# Interface replacements in a minibinder against serine acetyltransferase

The target was a serine acetyltransferase from the Terrabacteria group, possibly a single domain of it: MVRDYDPSVTSNLQVILTYSGLHAVWFYRLSHKLWKRKLHLAAQCISQFARVWTGVEIHPAAKIGKRLLIDHGTGVIIGETAIIGDDVVIYQGVTLGGVDNQPGRRHPRIGNKVFIGAGAAVLGAITVGDGAKVGALALVLKDVPAEHTAVGNPARFIPPKNR

The starting design was a 72-residue, three-helix minibinder: DERELMEEAVELFANAIDEELMALVMEAMREIWEAVDSVDEGDDEELNEKVVKIFRKLKKRIEKIIARRANQ

Co-folded model of the target and the binder:
Amino acid sequence: MVRDYDPSVTSNLQVILTYSGLHAVWFYRLSHKLWKRKLHLAAQCISQFARVWTGVEIHPAAKIGKRLLIDHGTGVIIGETAIIGDDVVIYQGVTLGGVDNQPGRRHPRIGNKVFIGAGAAVLGAITVGDGAKVGALALVLKDVPAEHTAVGNPARFIPPKNR
Amino acid sequence: DERELMEEAVELFANAIDEELMALVMEAMREIWEAVDSVDEGDDEELNEKVVKIFRKLKKRIEKIIARRANQ
């Protein structure tokens, strides 16, 4: 255990405990547990409380892998049928939403190790491939190939440099 | 019932968000987490009963805080 001379070390611990993105994911994990146990109202109430507290709206039914990082949190919306892999980073204002009311999956599938920049919208039952990057404020309406970078509104896809 | 209790707790909290009330909410959420872990899958009725009890306790504690503050 490291002894620090700077009060900011204690302040950093407090910041981690109040970090809205960490709270949002924790509330989601709880609401998802209740959702799977068929306590849908309780799950949705917890999700709505989390939205008020953190600014992040994650539907309890969403399927989210390990180590999701929501950075700066405010304004993130993750829809009911969204699927997110492991090691994903999502910045503030990102929407993983639907474009219609079709039954079944109508929200995006996000692969592993995907980065989604601030304010981007990824809409519809599309797939963002493993290792892809979505640029800030991009509007993604079509599948993004693995390791490609989606930029712009509507997004264009830029292949990785070595591929 | 479960729905009414949940809606009442959320309304009370939304109108009085602060550090003291948040600490009570976080304690309740940890208790719910523990209840989910302690009740076997398929025993959803038992889990529901535990969750309702936790929310009732939370509601009462919040009401006490609001009443105490109204008298200060």

The site was a mostly helical, hydrophobic surface. Target Trp26, Phe27, Phe49 and Trp53 formed an aromatic patch, which continued through Leu30, Leu34 and Ile46 toward a basic edge at Lys33 and Arg37. The binder laid its second helix along this surface, with further contacts from the other two, and its Asp37 and Asp44 formed salt bridges to target Lys33 and Arg37, respectively.

All structures and outcomes here were predicted and scored by computer, without experimental confirmation. Each mutant was made from, and compared with, the best design so far, the incumbent.

## M6V, F13L and M29E

Binder Met6 lay against target Ala42 and Cys45, Phe13 against target Phe49, and Met29 among target Trp26, Phe27, Leu30 and Ile46. The mutant ranked lower and was dropped. It could not be placed reliably on the target. Burying glutamate among nonpolar groups was a likely cost, although the two smaller side chains may have contributed.

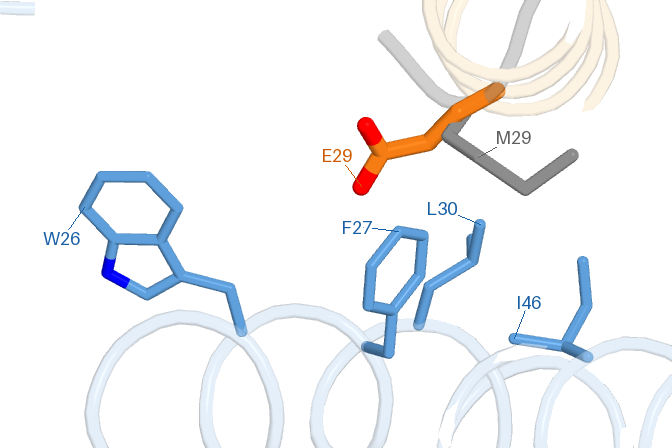
M29E beside target Trp26, Phe27, Leu30 and Ile46, with the old side chain gray, the new one orange and the target residues blue. Throughout, dashed lines are the polar contacts of just the one model drawn; the description keeps to bonds found in a majority of the models.

## L47N

Leu47, in the binder's third helix, touched target Arg37 and Leu39. With asparagine there, predicted affinity rose sharply, and the mutant became the incumbent.

Asn47 kept only the Leu39 contact. Meanwhile binder Met6, Val10 and Ala14 gained contacts with target Leu41, Gln48 and Val52, respectively, while binder Met22 left target Phe49 and binder Asp44 lost its salt bridge. The gain may have come from a resettling that engaged the first helix more fully.

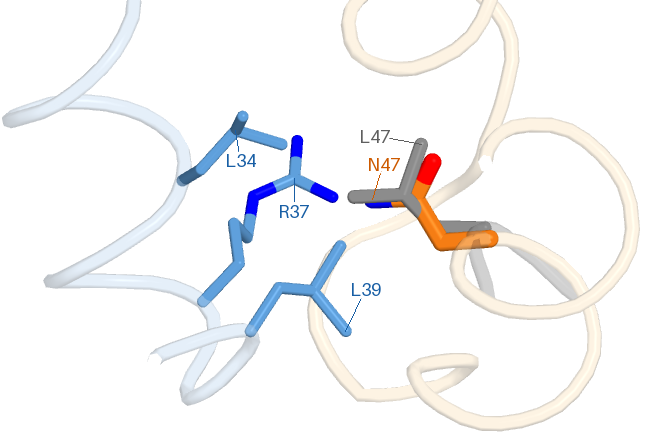
L47N with target Leu34, Arg37 and Leu39.

## V25L

Val25, in the binder's second helix, faced the rings of target Phe27, Phe49 and Trp53. The leucine mutant was predicted to bind better and was carried forward. Leu25 met the same rings, so its extra carbon and longer reach probably filled the space among them more snugly.

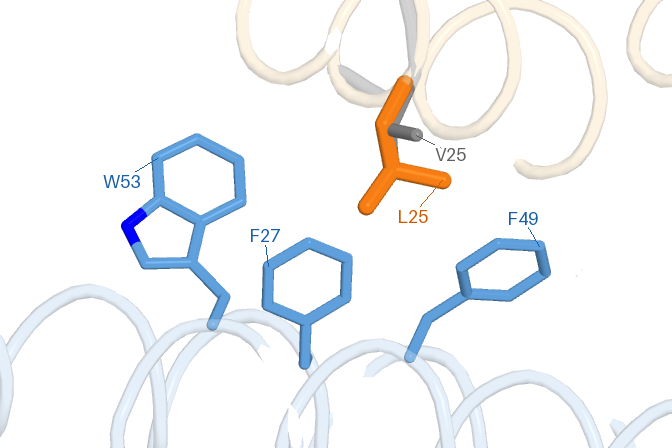
V25L among target Phe27, Phe49 and Trp53.

## M22R

Binder Met22, early in the second helix, rested on target Trp53. Arginine was far inferior by the score, and the incumbent stood. No dependable binding mode emerged. In this background, a positive charge beside the aromatic patch may have been hard to accommodate.

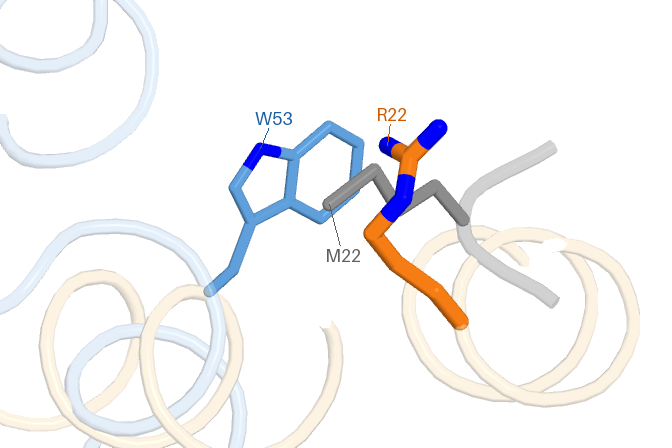
M22R, overlaid on the earlier design's pose, beside target Trp53.

## V10S, F13Y and V36M

Binder Val10 touched target Gln48 and Phe49, and Phe13 touched target Phe49 and Val52. Binder Val36 met target Lys33, Leu34 and Arg37, with a backbone hydrogen bond to the last. The mutant ranked far lower, and its placement was uncertain. Adding hydroxyls to the first helix's nonpolar face may have hurt, but so may the longer methionine.

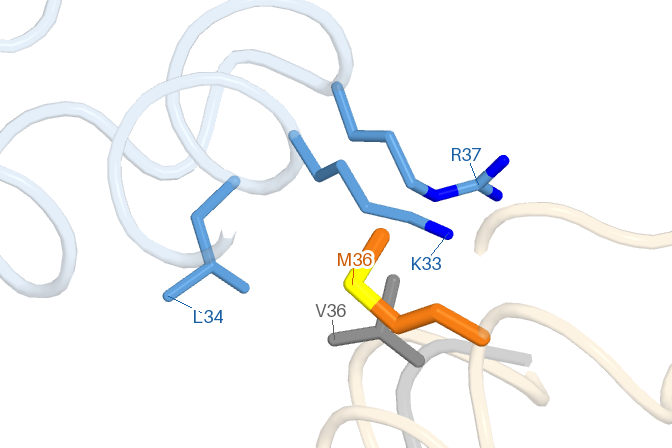
V36M with target Lys33, Leu34 and Arg37.

## R69E

Arg69, near the end of the binder's third helix, had no persistent contact with the target. Reversing its charge was computed to be strongly unfavorable. Glu69 found no steady partner on the target either, and binder Asn47 lost its contact with target Leu39. These contacts do not explain so large an effect.

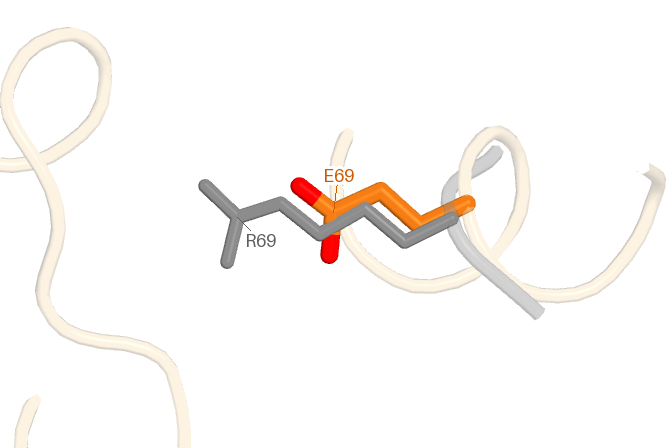
R69E, with no target residue near enough to draw.

## F55Y

Binder Phe55 reached from the third helix to target Ala42, Cys45, Ile46 and Phe49. With tyrosine, predicted affinity fell steeply, and the complex became poorly defined. Tyrosine adds only a hydroxyl, which presumably lacked either room or a hydrogen-bonding partner on this nonpolar surface.

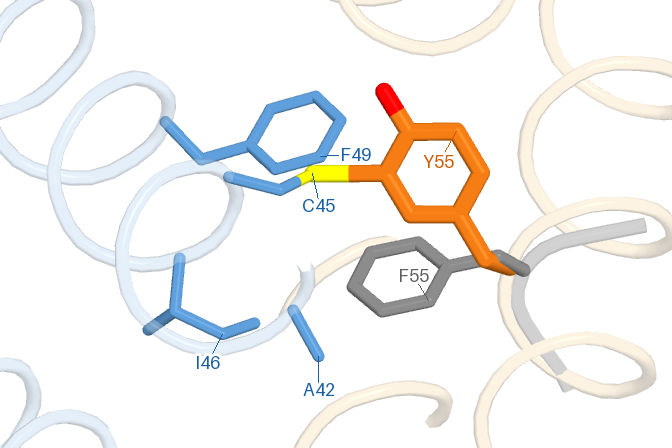
F55Y against target Ala42, Cys45, Ile46 and Phe49.

## D40E

Asp40, in the loop after the binder's second helix, made a backbone hydrogen bond to target Arg37. The glutamate mutant ranked about level with the incumbent, so aspartate stayed. Glu40 kept the bond, as one might expect when an interaction runs through the backbone and the charge is unchanged.

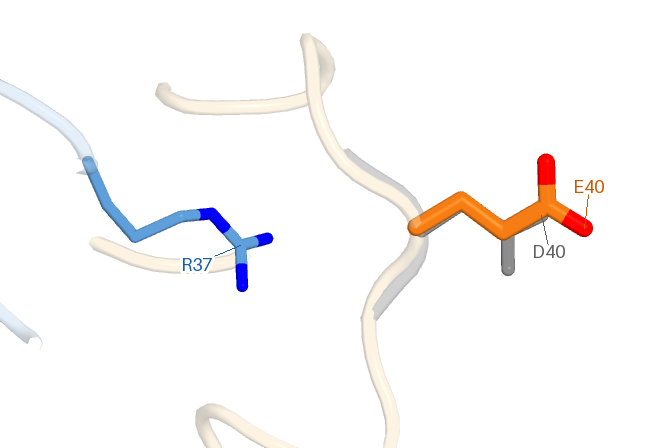
D40E beside target Arg37.

## W33L

Binder Trp33 spread across target Trp26, Arg29, Leu30 and Lys33. The leucine mutant was predicted to bind much worse. Leu33 still touched target Leu30 and Lys33 but no longer reached Trp26 or Arg29. The broad indole apparently covered surface that a small aliphatic side chain could not.

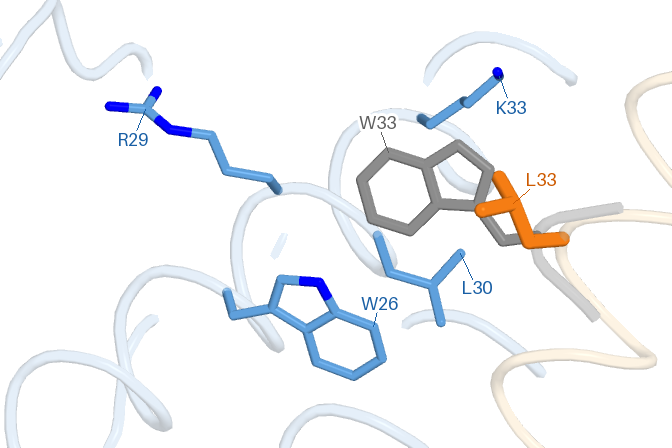
W33L with target Trp26, Arg29, Leu30 and Lys33.

## F13W

Phe13, in the binder's first helix, sat against target Phe49 and Val52. Tryptophan ranked far lower and left the binder's position unresolved. Aromatic character alone was not enough; the larger ring system probably did not fit.

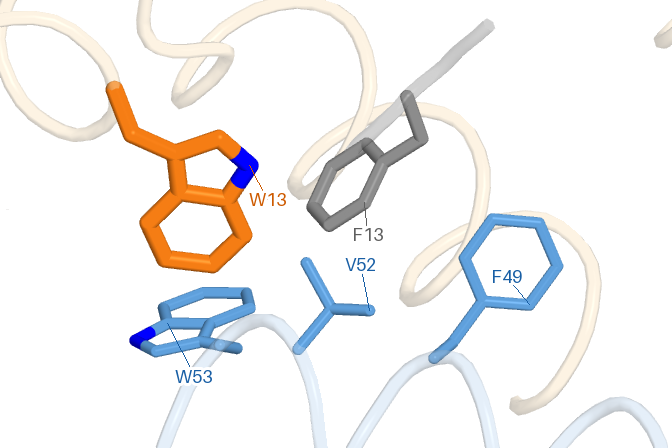
F13W, overlaid on the earlier design's pose, with target Phe49, Val52 and Trp53.

## M26L

Binder Met26 extended from the second helix to target Trp26, Phe27 and Trp53. Leucine was markedly inferior by the score. Leu26 held no lasting contact with the target. Although the two side chains are similar in volume, methionine is longer and unbranched, which likely let it reach the rings.

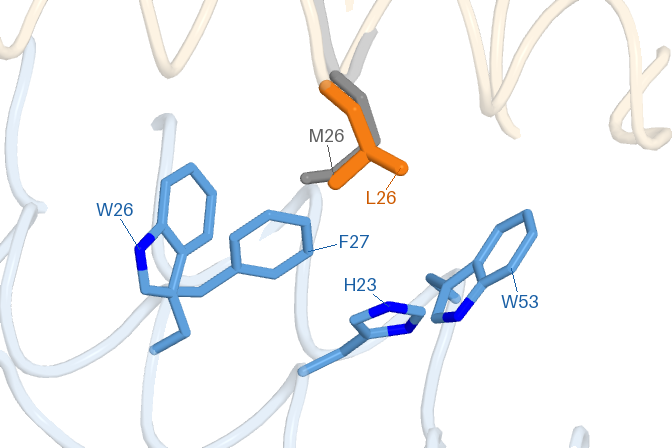
M26L near target His23, Trp26, Phe27 and Trp53.

## M26E

The same binder methionine, lying against target Trp26, Phe27 and Trp53, was next changed to glutamate. Predicted affinity fell a long way, and no reliable complex was obtained. Glutamate is also unbranched near the backbone, but its carboxylate is costly to strip of water. With the leucine result, this suggested a need for both reach and nonpolar character.

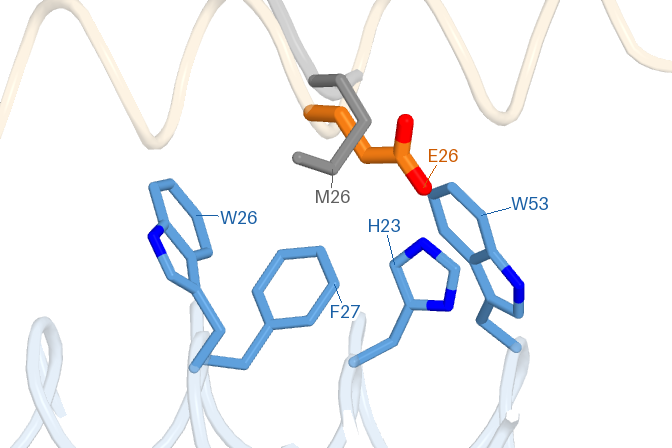
M26E, overlaid on the earlier design's pose, near target His23, Trp26, Phe27 and Trp53.

## A14E, M22R and V36I

Binder Ala14 touched target Val52, Met22 touched target Trp53, and Val36 lay against target Lys33, Leu34 and Arg37. The combination was superior by the score, and all three replacements entered the incumbent.

Glu14 and Arg22 kept their predecessors' partners. Ile36 retained target Leu34 and Arg37, including the backbone hydrogen bond, but not Lys33, and binder Asn47 let go of target Leu39. Since M22R alone had ranked far lower, its effect evidently depended on context. Glu14 may have offset the new charge, or Ile36 may have packed well enough to compensate, but neither was tested alone.

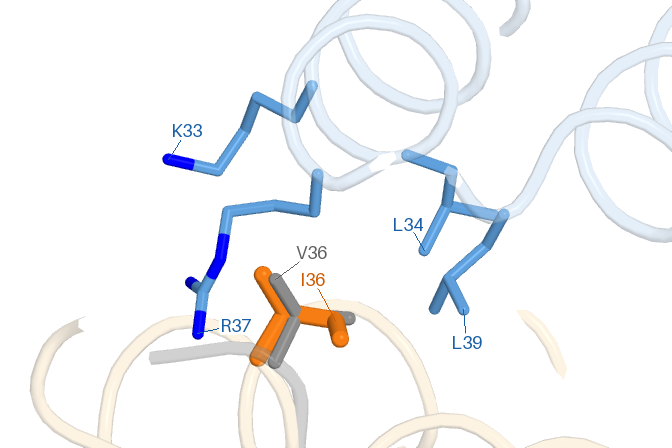
V36I with target Lys33, Leu34, Arg37 and Leu39.

## A9R, I17H and R22L

Binder Ala9 only grazed target Phe49, while Ile17, in the first loop, and Arg22 both leaned on target Trp53. The mutant was computed to be highly unfavorable and had no trustworthy placement. A bulky charge at position 9 or a more polar residue at 17 could have disturbed the packing, and the part played by Leu22 could not be separated.

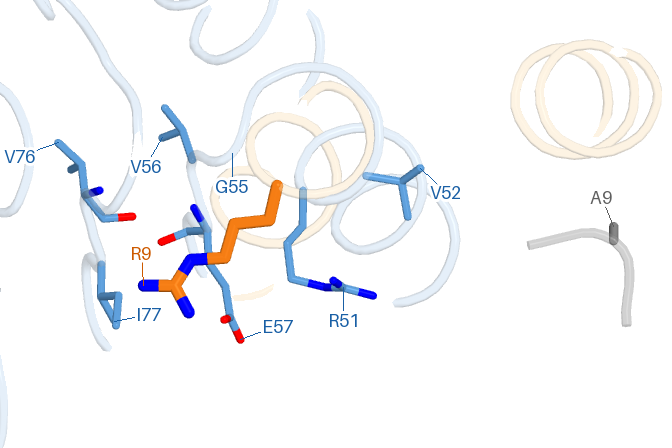
A9R, overlaid on the earlier design's pose, with target residues including Arg51, Val52 and Glu57.

## F13Y, L25I and W33L

Binder Phe13 now touched target Phe49, Val52 and Trp53. Binder Leu25 met target Phe27, Phe49 and Trp53, and Trp33 covered target Trp26, Arg29, Leu30 and Lys33. The mutant ranked far below the incumbent, with a geometry too uncertain to interpret. W33L had been damaging alone and could have been enough to explain this.

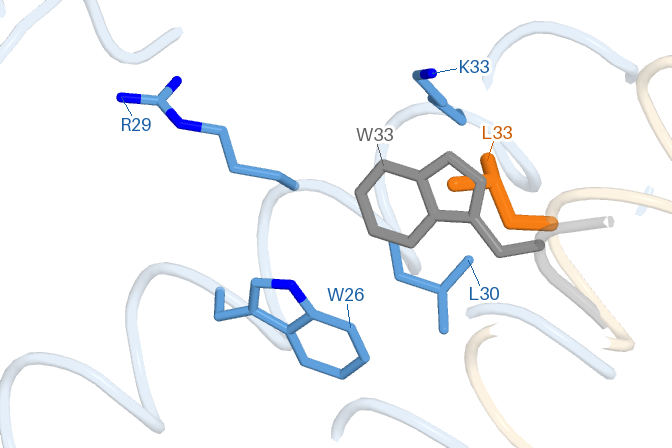
W33L beside target Trp26, Arg29, Leu30 and Lys33.

## F13L, D40W and N48I

Binder Phe13 lay on target Phe49, Val52 and Trp53, Asp40 made its backbone bond to target Arg37, and Asn48 touched target Leu39. The mutant was predicted to bind far worse and did not settle convincingly on the target. Losing the ring at position 13 was one plausible cause, and putting large hydrophobic groups at two polar positions was another.

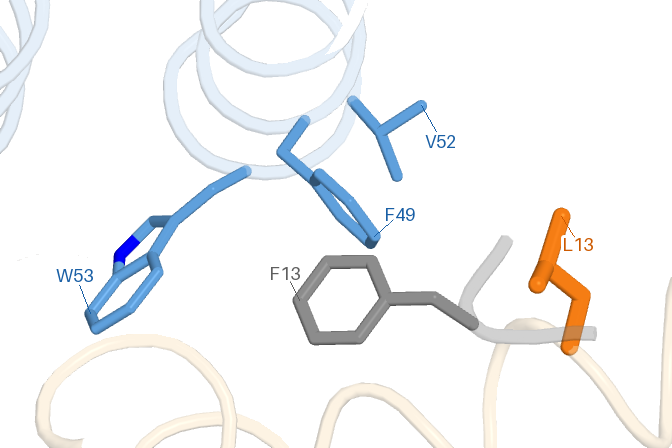
F13L, overlaid on the earlier design's pose, with target Phe49, Val52 and Trp53.

## L25R, D40E and N48D

Binder Leu25 sat among target Phe27, Phe49 and Trp53, while Asp40 and Asn48 engaged target Arg37 and Leu39, respectively. Predicted affinity fell heavily, and the binding mode became unclear. D40E had been neutral earlier, so the likeliest cause was a charge forced into the aromatic patch at position 25, though Asp48 may have added to it.

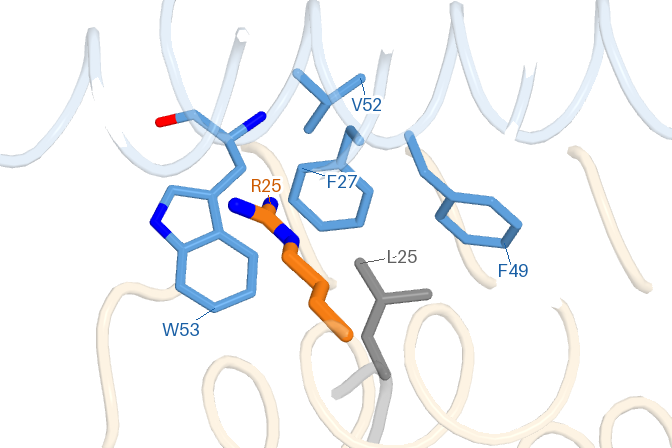
L25R, overlaid on the earlier design's pose, among target Phe27, Phe49, Val52 and Trp53.

## I17W, I32F and F55L

Binder Ile17 touched target Trp53, Ile32 touched target Leu30 and Leu34, and Phe55 met target Ala42, Cys45, Ile46 and Phe49. The mutant was greatly inferior by the score and could not be positioned with confidence. All three side chains stayed hydrophobic, which pointed to shape: crowding at 17 or 32, or a gap at 55.

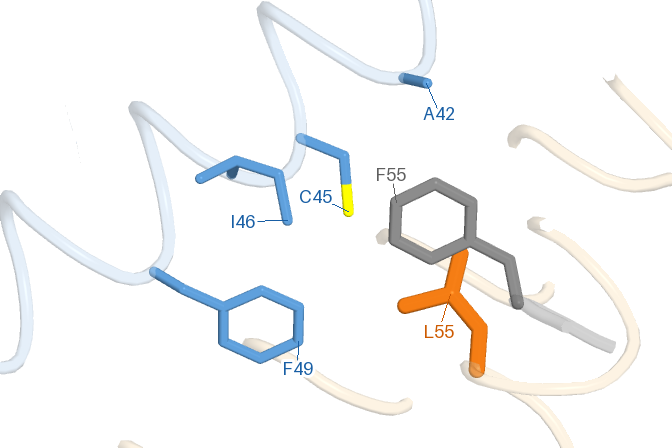
F55L against target Ala42, Cys45, Ile46 and Phe49.

## V10A, R30N and D44E

Binder Val10 rested on target Gln48 and Phe49. Binder Arg30 just brushed target Trp26, as Asp44 did target Arg37, Lys38 and Leu39. The mutant ranked much lower and was not kept.

Ala10 only skimmed target Cys45 and Phe49, while Asn30 packed against target Trp26 and Glu44 against target Lys38. Binder Met29 gained target Phe49, and binder Glu41 and Asn47 engaged target Arg37. However, binder Asp40 lost its backbone bond, and Phe55 lost target Ala42 and Ile46. The new, mostly peripheral contacts apparently did not repay the looser central packing.

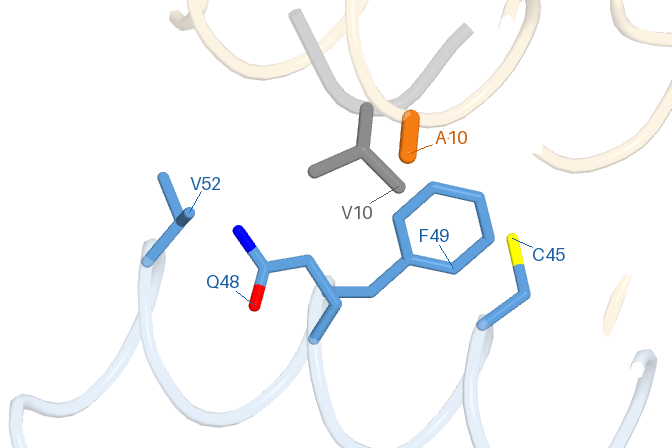
V10A with target Cys45, Gln48, Phe49 and Val52.

## The final design

The best design carried A14E, M22R, V25L, V36I and L47N, and ranked far above the start, with a confidently predicted interface.

Its sequence was: DERELMEEAVELFENAIDEELRALLMEAMREIWEAIDSVDEGDDEENNEKVVKIFRKLKKRIEKIIARRANQ

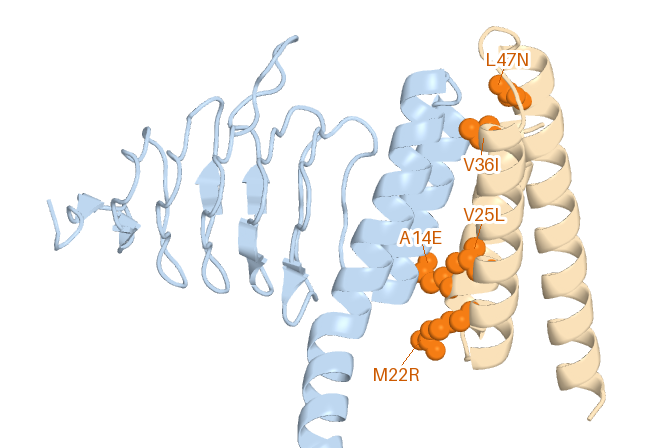
The whole final complex, with the target pale blue, the binder pale orange and the side chains changed from the start as orange spheres.

## What this target wants from a binder

The predictions favored closely fitted nonpolar side chains on the target's aromatic patch and the surface beside it. Single replacements supported binder leucine over valine at 25, a flexible methionine at 26, a broad tryptophan at 33, and phenylalanine at 13 and 55. Binder Met6, Val10, Ile17, Met29 and Ile32 completed this face, although they were changed only in combinations.

Toward the edges, the favored design paired binder Asp37 with target Lys33 and held target Arg37 through backbone hydrogen bonds from positions 36 and 40, with either acidic residue serving at 40. Asparagine was preferred to leucine at binder position 47, and Arg22 was favored only in the company of Glu14 and Ile36.

The predictions argued against a charge at binder position 26, and less directly at 25 and 29. They also disfavored a hydroxyl at 55, a larger ring at 13, leucine at 26 or 33, and glutamate at 69, even though that position lay outside the interface.